Researcher: The target is a gammaproteobacterial protein with an antitoxin Xre/MbcA/ParS-like toxin-binding domain. Its site is mostly helical, and the binder is a nanobody, numbered sequentially along its chain.

Target: MVQSNSSFNIESVSTDEKKTRSTGLKAALNILEKWSLTNQQMMSILGLKKSQFFKAKSDPFSLAVSNDLLERISLVLNIHGALRTVFNNPELVYGFMTSQNHNTFFEGRAPIDVIEGGNFGSLYDVYHRVNALRGGHWQ

Starting nanobody: QLQLVESGGGLVQAGGSLRLSCTASGSTLGMGWFRQGPGKEREFVAYIRGSSGSTYYADSVKGRFTISRDNAKNTLYLQMNSLKSEDTAVYYCAAPSKRNFYNQVWGKGTRVTVSS

Predicted structure:
């Protein structure tokens, strides 16, 4: 499967969008840390190799944010954002991700257990289910 | 400013097939199909990644629907086979806004009616 055109290489991205992407990467890393994930798990969720991951942690603005990474950042930010609209307390926002959930989808797993392996489908599944907590309306 | 336009909806007999199209005004990241049946909440149908082309489906449509895209035409497709009455819905195309990644851009939708 050839991916070059479908990935929309970074060279077509404006300077302002590059800064927005890097700001999002910084925010996503902070959120993932507060979800109590190991470095390996954060690397898996972001689809980053070891050198890329530590470059991003050291300086999020030094790593070019590919379209693949942007898709993953967007899901992390949107999961967190949706939870913030549902809960007023930051401890409850982060606690939702780390606490066992007996909803039929989660079946007693914590949401972080579902996403920790880095499968994009699992990240997407958690996103649209968390987003549904907001009353079912799409933005 | 990204715009999405769906087409291809119509009336079809149960067991039949339809192909929906969604044309984007420019390049996009991942794109998806959602639907809203009469008196129901909008639900996920299928998603295709912009980066890898990997596809994801709701359980209710697995094996019957196929999502694909033609990047040269900025067009997303949904091939719907073995249609059932419960597939009756307005089908919407969605993609993330290019200005930020919190908001989805939605098309106006295309209606699919599956008759017995």
């Amino acid at each position: 499967m050839v991916q070059s055109n479908s990935s929309f290489n970074i060279e077509s991205v404006s300077t302002d969008e590059k800064k927005t992407r890097s700001t999002g990467l910084k925010a996503a890393l902070n959120i993932l840390e507060k979800w109590s994930l190991t470095n390996q798990q954060m690397m898996s969720i972001l689809g980053l190799k070891k050198s890329q991951f530590f470059k991003a942690k050291s300086d999020p603005f030094s790593l070019a944010v590919s379209n693949d990474l942007l898709e993953r950042i967007s899901l992390v930010l949107n999961i967190h954002g949706a939870l913030r609209t549902v809960f007023n307390n930051p401890e409850l926002v982060y606690g939702f991700m780390t606490s066992q959930n007996h909803n039929t989808f989660f079946e007693g797993r914590a949401p972080i257990d579902v996403i920790e392996g880095g499968n994009f489908g699992s990240l997407y599944d958690v996103y649209h289910r968390v987003n549904a907590l907001r009353g079912g309306h799409w933005q | 400013q990204l715009q999405l336009v769906e087409s291809g909806g119509g009336l079809v007999q149960a067991g039949g097939s339809l192909r929906l199209s969604c044309t984007a005004s420019g390049s996009t990241l991942g794109m998806g199909w959602f639907r809203q049946g009469p008196g129901k909440e909008r639900e996920f149908v299928a998603y295709i990644r912009g980066s890898s082309g990997s596809t994801y489906y709701a359980d209710s449509v697995k094996g019957r629907f196929t999502i694909s895209r033609d990047n040269a035409k900025n067009t997303l497709y949904l091939q719907m086979n073995s249609l059932k009455s419960e597939d009756t819905a307005v089908y919407y195309c969605a993609a993330p806004s290019k200005r930020n990644f919190y908001n989805q851009v939605w098309g106006k939708g295309t209606r699919v009616t599956v008759s017995s």

Modeller: All the structures and binding effects here come from computation rather than measurement.

Researcher: What happens with binder Tyr102 to Arg?

Modeller: Tyr102 rests against target Leu77. Predicted binding is about the same, so the start remains the working design. The pose shifts, and arginine also reaches Leu77, suggesting that this contact needs no ring.

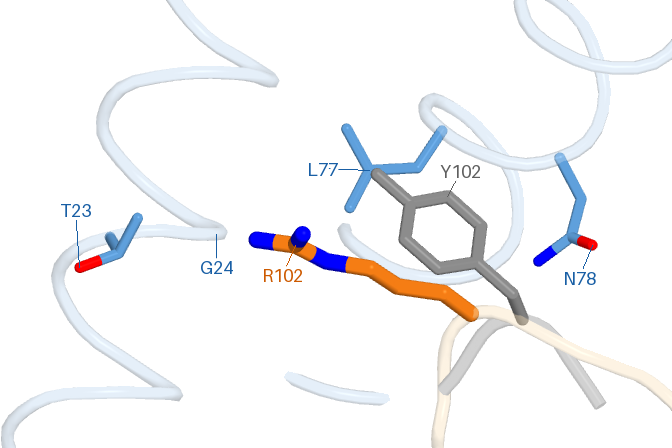
Binder Tyr102 to Arg near target Leu77 and Asn78, with the old side chain gray, the new one orange and target residues blue. These views use one predicted model apiece and draw its polar contacts as dashes; the text goes by what most predictions agree on, which may be fewer bonds.

Researcher: And Thr28 to Val with Arg49 to Ser?

Modeller: Thr28 grazes target Phe8, while Arg49 forms salt bridges with target Asp68 and Glu71. The pair is predicted to bind worse. Ser49 hydrogen-bonds to Glu71, and the shifted binder loses some packing against target Trp138. Removing the positive charge is a plausible cause, though neither substitution is isolated.

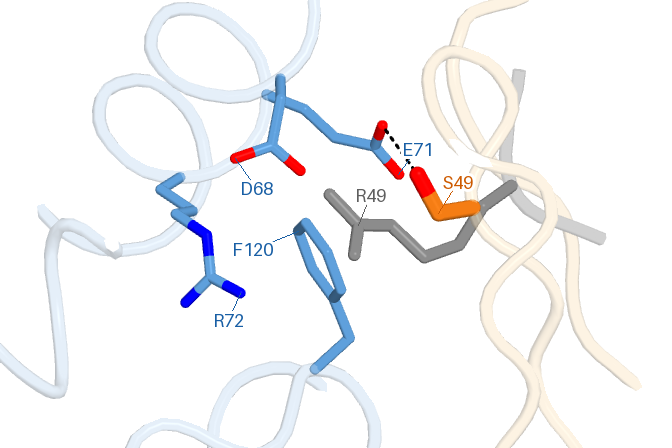
Binder Arg49 to Ser beside target Asp68, Glu71, Arg72 and Phe120.

Researcher: What about Arg49 to Val, Gly50 to Tyr, Ser52 to Asn and Phe101 to Trp?

Modeller: Beside Arg49's salt bridges, Gly50's backbone bonds to target Glu71. Ser52 has no lasting contact, and Phe101 lies between target helices, touching Thr20, Leu70, Ser74 and their neighbours. Predicted binding is far weaker. No reliable pose emerges, so contacts cannot explain the loss.

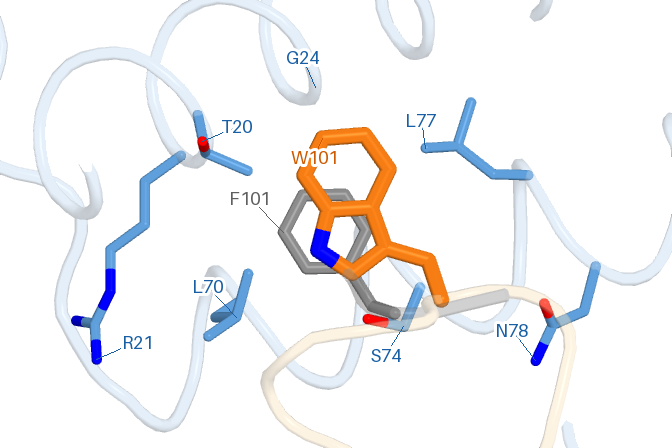
Binder Phe101 to Trp among target Thr20, Leu70, Ser74 and Leu77.

Researcher: Suppose the step is Thr28 to Trp, Gly50 to Thr, Phe101 to Tyr and Tyr102 to Leu.

Modeller: The old residues meet target Phe8, Glu71, the helical groove and Leu77, respectively. This variant comes out behind in the prediction. Leu102 keeps the Leu77 contact, and Tyr101 bonds to the backbone of target Thr20, but backbone bonds to target Glu71 and Asn78 disappear. Those losses may outweigh the gains.

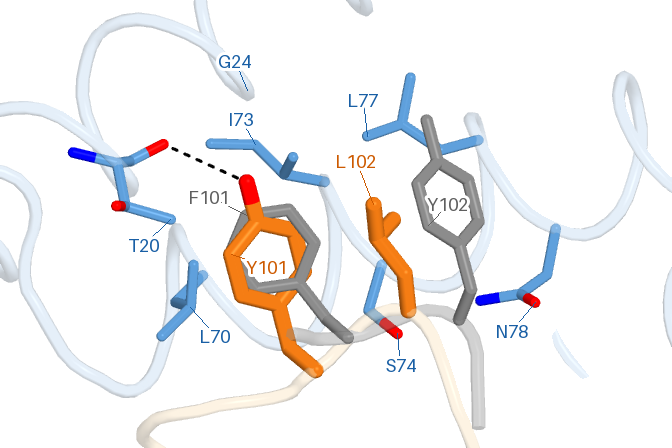
Binder Phe101 to Tyr and Tyr102 to Leu near target Thr20, Ser74 and Leu77.

Researcher: How does Ser51 to Lys fare alone?

Modeller: Ser51 sits against target Asp68, its backbone bonded to target Glu71. Lysine is predicted to destabilize the complex greatly. It only brushes Asp68, forms no salt bridge and loses the backbone bond. A long side chain may fit poorly here despite the complementary charge.

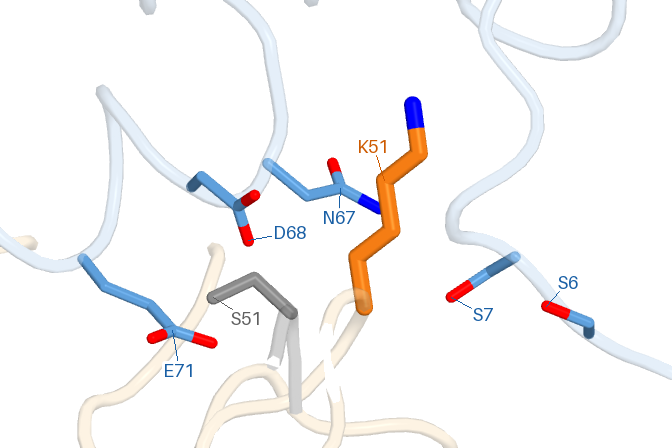
Binder Ser51 to Lys beside target Asn67, Asp68 and Glu71.

Researcher: Take Thr28 to Val, Gly30 to Lys, Ser52 to Gly and Phe101 to Leu.

Modeller: Thr28 and Ser52 touch little or nothing, Gly30's backbone bonds to target Glu71, and Phe101 occupies the groove. The set underperforms badly in silico and yields no dependable pose. Crowding by Lys30 is conceivable, but the cause is unresolved.

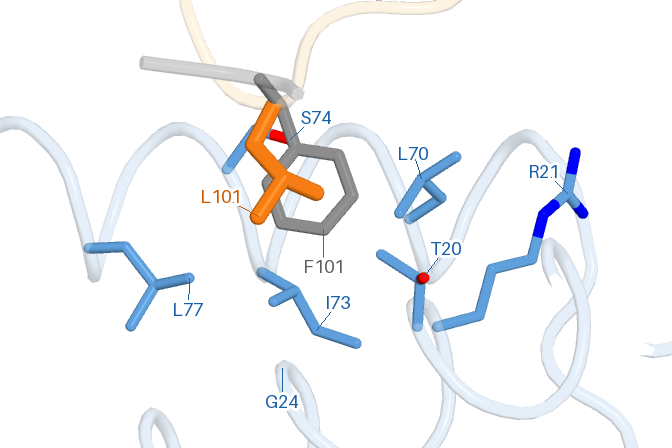
Binder Phe101 to Leu among target Thr20, Leu70, Ile73 and Leu77.

Researcher: What of Phe101 to Ile with Tyr102 to Pro?

Modeller: Both old residues touch target Leu77, and Phe101's backbone bonds to target Ser74 and Asn78. Predicted binding is weaker. Pro102 picks up a backbone bond to Asn78, but Ile101 makes neither original bond, and both residues leave Leu77. Proline's rigidity may be reshaping the loop.

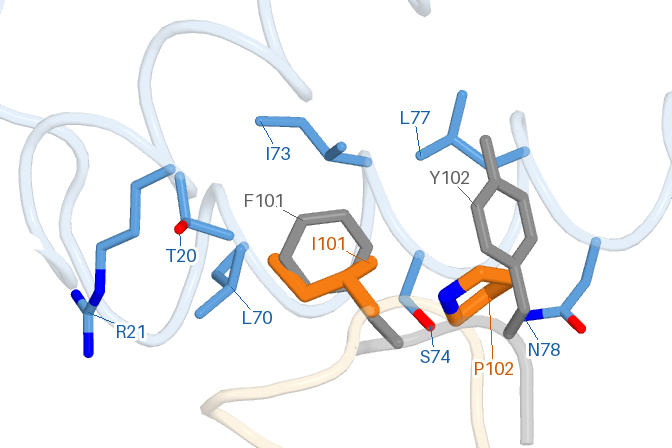
Binder Phe101 to Ile and Tyr102 to Pro near target Ser74, Leu77 and Asn78.

Researcher: And Phe101 to Ile with Tyr56 to Trp?

Modeller: Phe101 is in its groove, and Tyr56 lies against target Phe120 and Gly121. This pair comes out ahead in the prediction and becomes the working design. Ile101 contacts target Leu70, Ser74 and Leu77 with its backbone bonds intact, while Trp56 meets Gly121. In the shifted pose, binder Tyr47 bonds to target Glu71, though that also happens in weaker variants. Isoleucine seems to fit when its backbone stays anchored, but neither substitution earns sole credit.

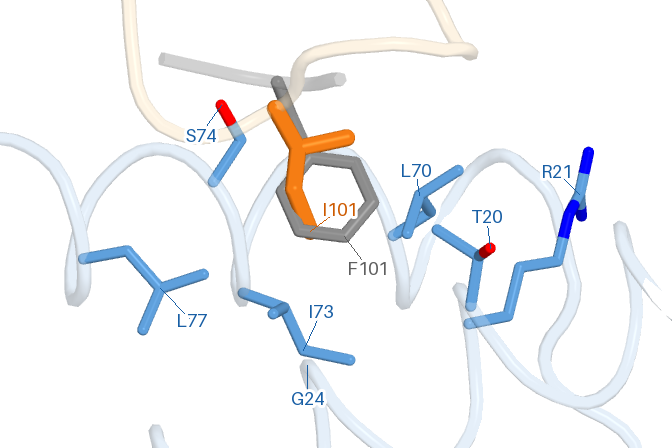
Binder Phe101 to Ile among target Leu70, Ile73, Ser74 and Leu77.

Researcher: What does Pro96 to Leu do?

Modeller: Pro96 only skims target Ser74. Leucine is predicted to stabilize the complex and is carried forward. It nestles against target Leu75, while binder Gln104 gains hydrogen bonds to target Asn78, Tyr124 and Tyr127. Added hydrophobic contact and a less constrained backbone may both help.

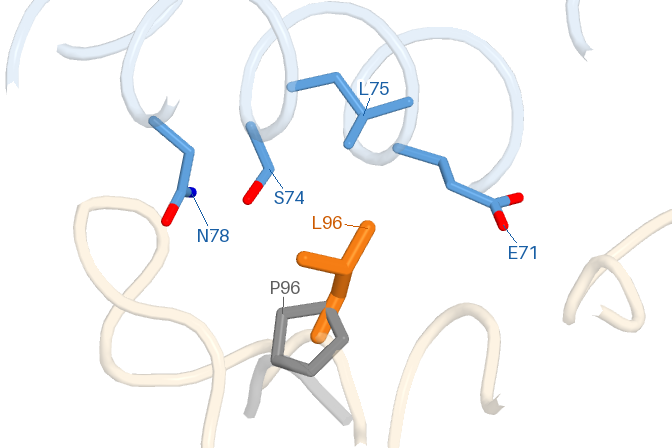
Binder Pro96 to Leu near target Ser74, Leu75 and Asn78.

Researcher: Consider Arg49 to Trp, Ser51 to Tyr, Ile101 to Gln and Tyr102 to His.

Modeller: Arg49 and Ser51 engage the target's acidic patch, while Ile101 and Tyr102 share target Leu77. The variant is predicted to bind far worse. It docks differently, with Trp49 in the groove, Tyr51 on target Arg134, and Gln101 and His102 bonded to target Asn67 and Glu71. Losing charge pairing and hydrophobic fit together probably undermines the original arrangement.

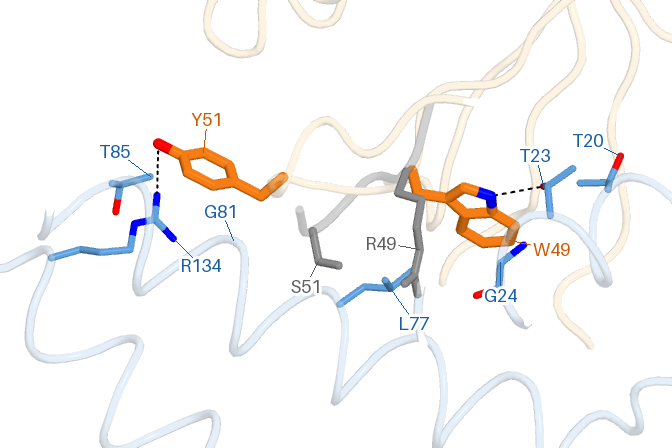
Binder Arg49 to Trp and Ser51 to Tyr near target Thr23, Leu77 and Arg134, with the old binder laid onto the new pose.

Researcher: How about Lys98 to Val?

Modeller: Lys98 sits near target Arg21, another positive charge. Predicted binding is essentially unchanged, so the working design keeps lysine. Valine lightly touches target Glu17, Arg21 and Leu70. The repulsion it removes apparently costs little.

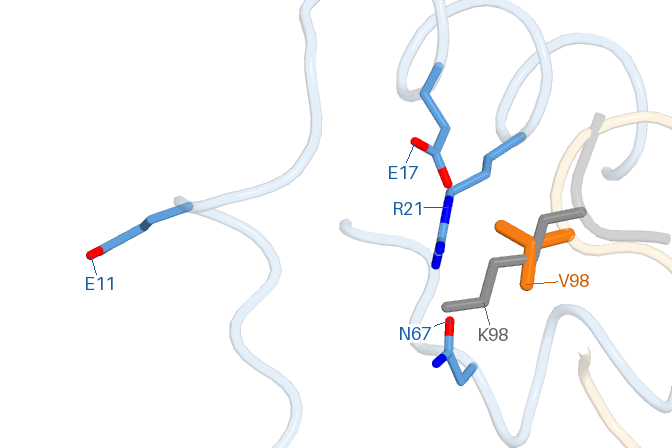
Binder Lys98 to Val near target Glu17 and Arg21.

Researcher: And Lys98 to Val alongside Gly50 to Val, Trp56 to Tyr and Gln104 to Pro?

Modeller: Lys98 is still near target Arg21. Gly50 bonds to target Glu71, Trp56 by now to target Asp125, and Gln104 to target Asn78, Tyr124 and Tyr127. The combination outperforms the working design in silico and replaces it. Tyr56 regains target Phe120, Val98 and Pro104 make only glancing contacts, and Val50 has no steady partner. Several hydrogen bonds vanish, so the contacts do not explain the gain.

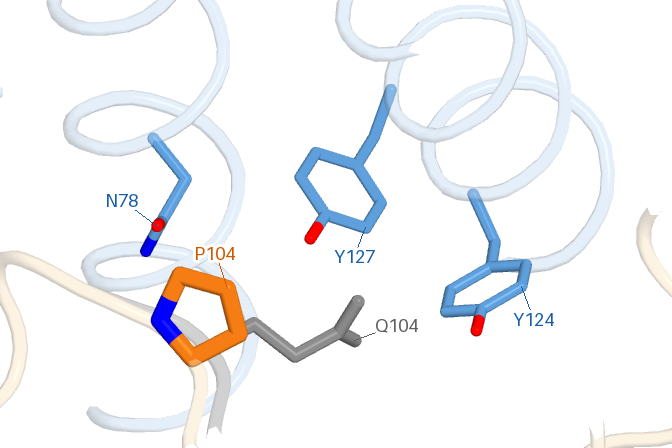
Binder Gln104 to Pro beside target Asn78, Tyr124 and Tyr127.

Researcher: What follows from Leu29 to Ile, Tyr47 to Phe, Leu96 to Ser and Pro104 to Leu?

Modeller: Leu29 contacts target Asn67, Leu70 and Glu71, and Tyr47 bonds to that glutamate. Leu96 covers target Leu75, and Pro104 grazes target Asn78 and Tyr127. Predicted binding is much weaker, with no trustworthy pose. Losing Tyr47's hydroxyl and Leu96's hydrophobic bulk could both contribute.

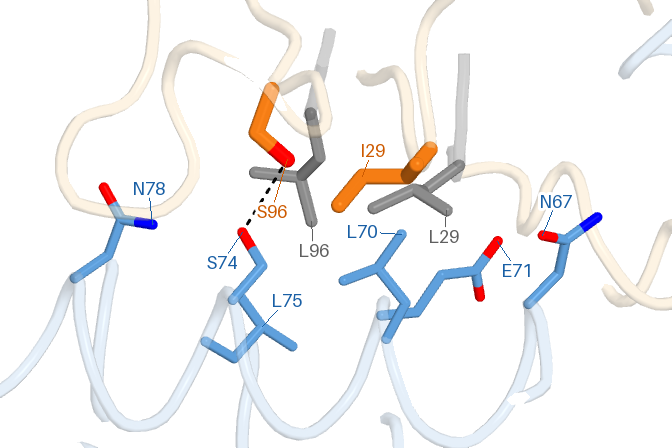
Binder Leu29 to Ile and Leu96 to Ser near target Leu70, Glu71 and Leu75.

Researcher: And Leu29 to Phe, Arg49 to Ile, Tyr56 to Phe and Ile101 to Val?

Modeller: Leu29 and Ile101 share target Leu70, while Tyr56 and the salt-bridging Arg49 share target Phe120. This step falls far behind in the prediction. The binder cannot be placed with confidence, so lost charge pairing is only one candidate explanation.

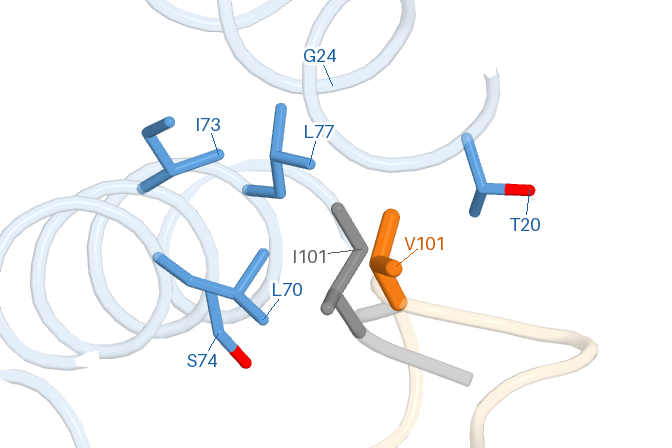
Binder Ile101 to Val among target Leu70, Ser74 and Leu77.

Researcher: What about Tyr47 to Val?

Modeller: Tyr47 hydrogen-bonds to target Glu71 and leans on target Phe120 and Tyr124. Valine is predicted to bind far worse. It still touches both rings, but the bond is gone and the pose shifts. Tyrosine's reach and hydroxyl probably let it link the aromatic and acidic patches.

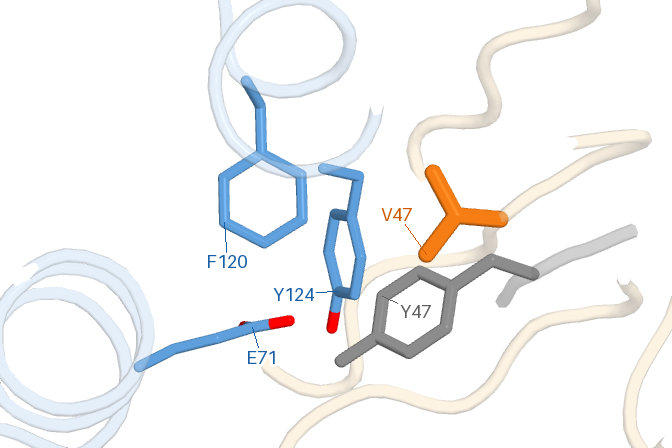
Binder Tyr47 to Val beside target Glu71, Phe120 and Tyr124.

Researcher: Which variant ranks highest overall?

Modeller: The one carrying Gly50 to Val, Pro96 to Leu, Lys98 to Val, Phe101 to Ile and Gln104 to Pro. Its predicted binding is far stronger than the start's, and its interface is modelled with confidence.

Final nanobody: QLQLVESGGGLVQAGGSLRLSCTASGSTLGMGWFRQGPGKEREFVAYIRVSSGSTYYADSVKGRFTISRDNAKNTLYLQMNSLKSEDTAVYYCAALSVRNIYNPVWGKGTRVTVSS

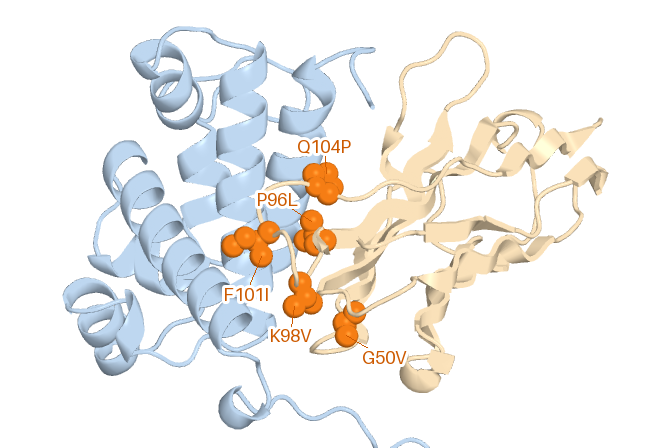
The final complex, with the target pale blue, the binder pale orange and side chains that differ from the start as orange spheres.

Researcher: So what does this target want from a binder?

Modeller: The predictions favor tyrosine at binder position 47 and arginine at 49, together spanning target Asp68, Glu71, Phe120 and Tyr124. They favor hydrophobic side chains along the target helix: Leu29 by target Leu70, Leu96 on target Leu75, and Ile101 with its backbone bonded to target Ser74 and Asn78. Aromatics at binder positions 34, 44, 56 and 106 complete the interface, while 102 accepts tyrosine or arginine.

They disfavor lysine at 51 and valine at 47, each as a lone substitution. Replacing Arg49 or putting proline at 102 also looks unfavorable, though that evidence comes only from combined substitutions.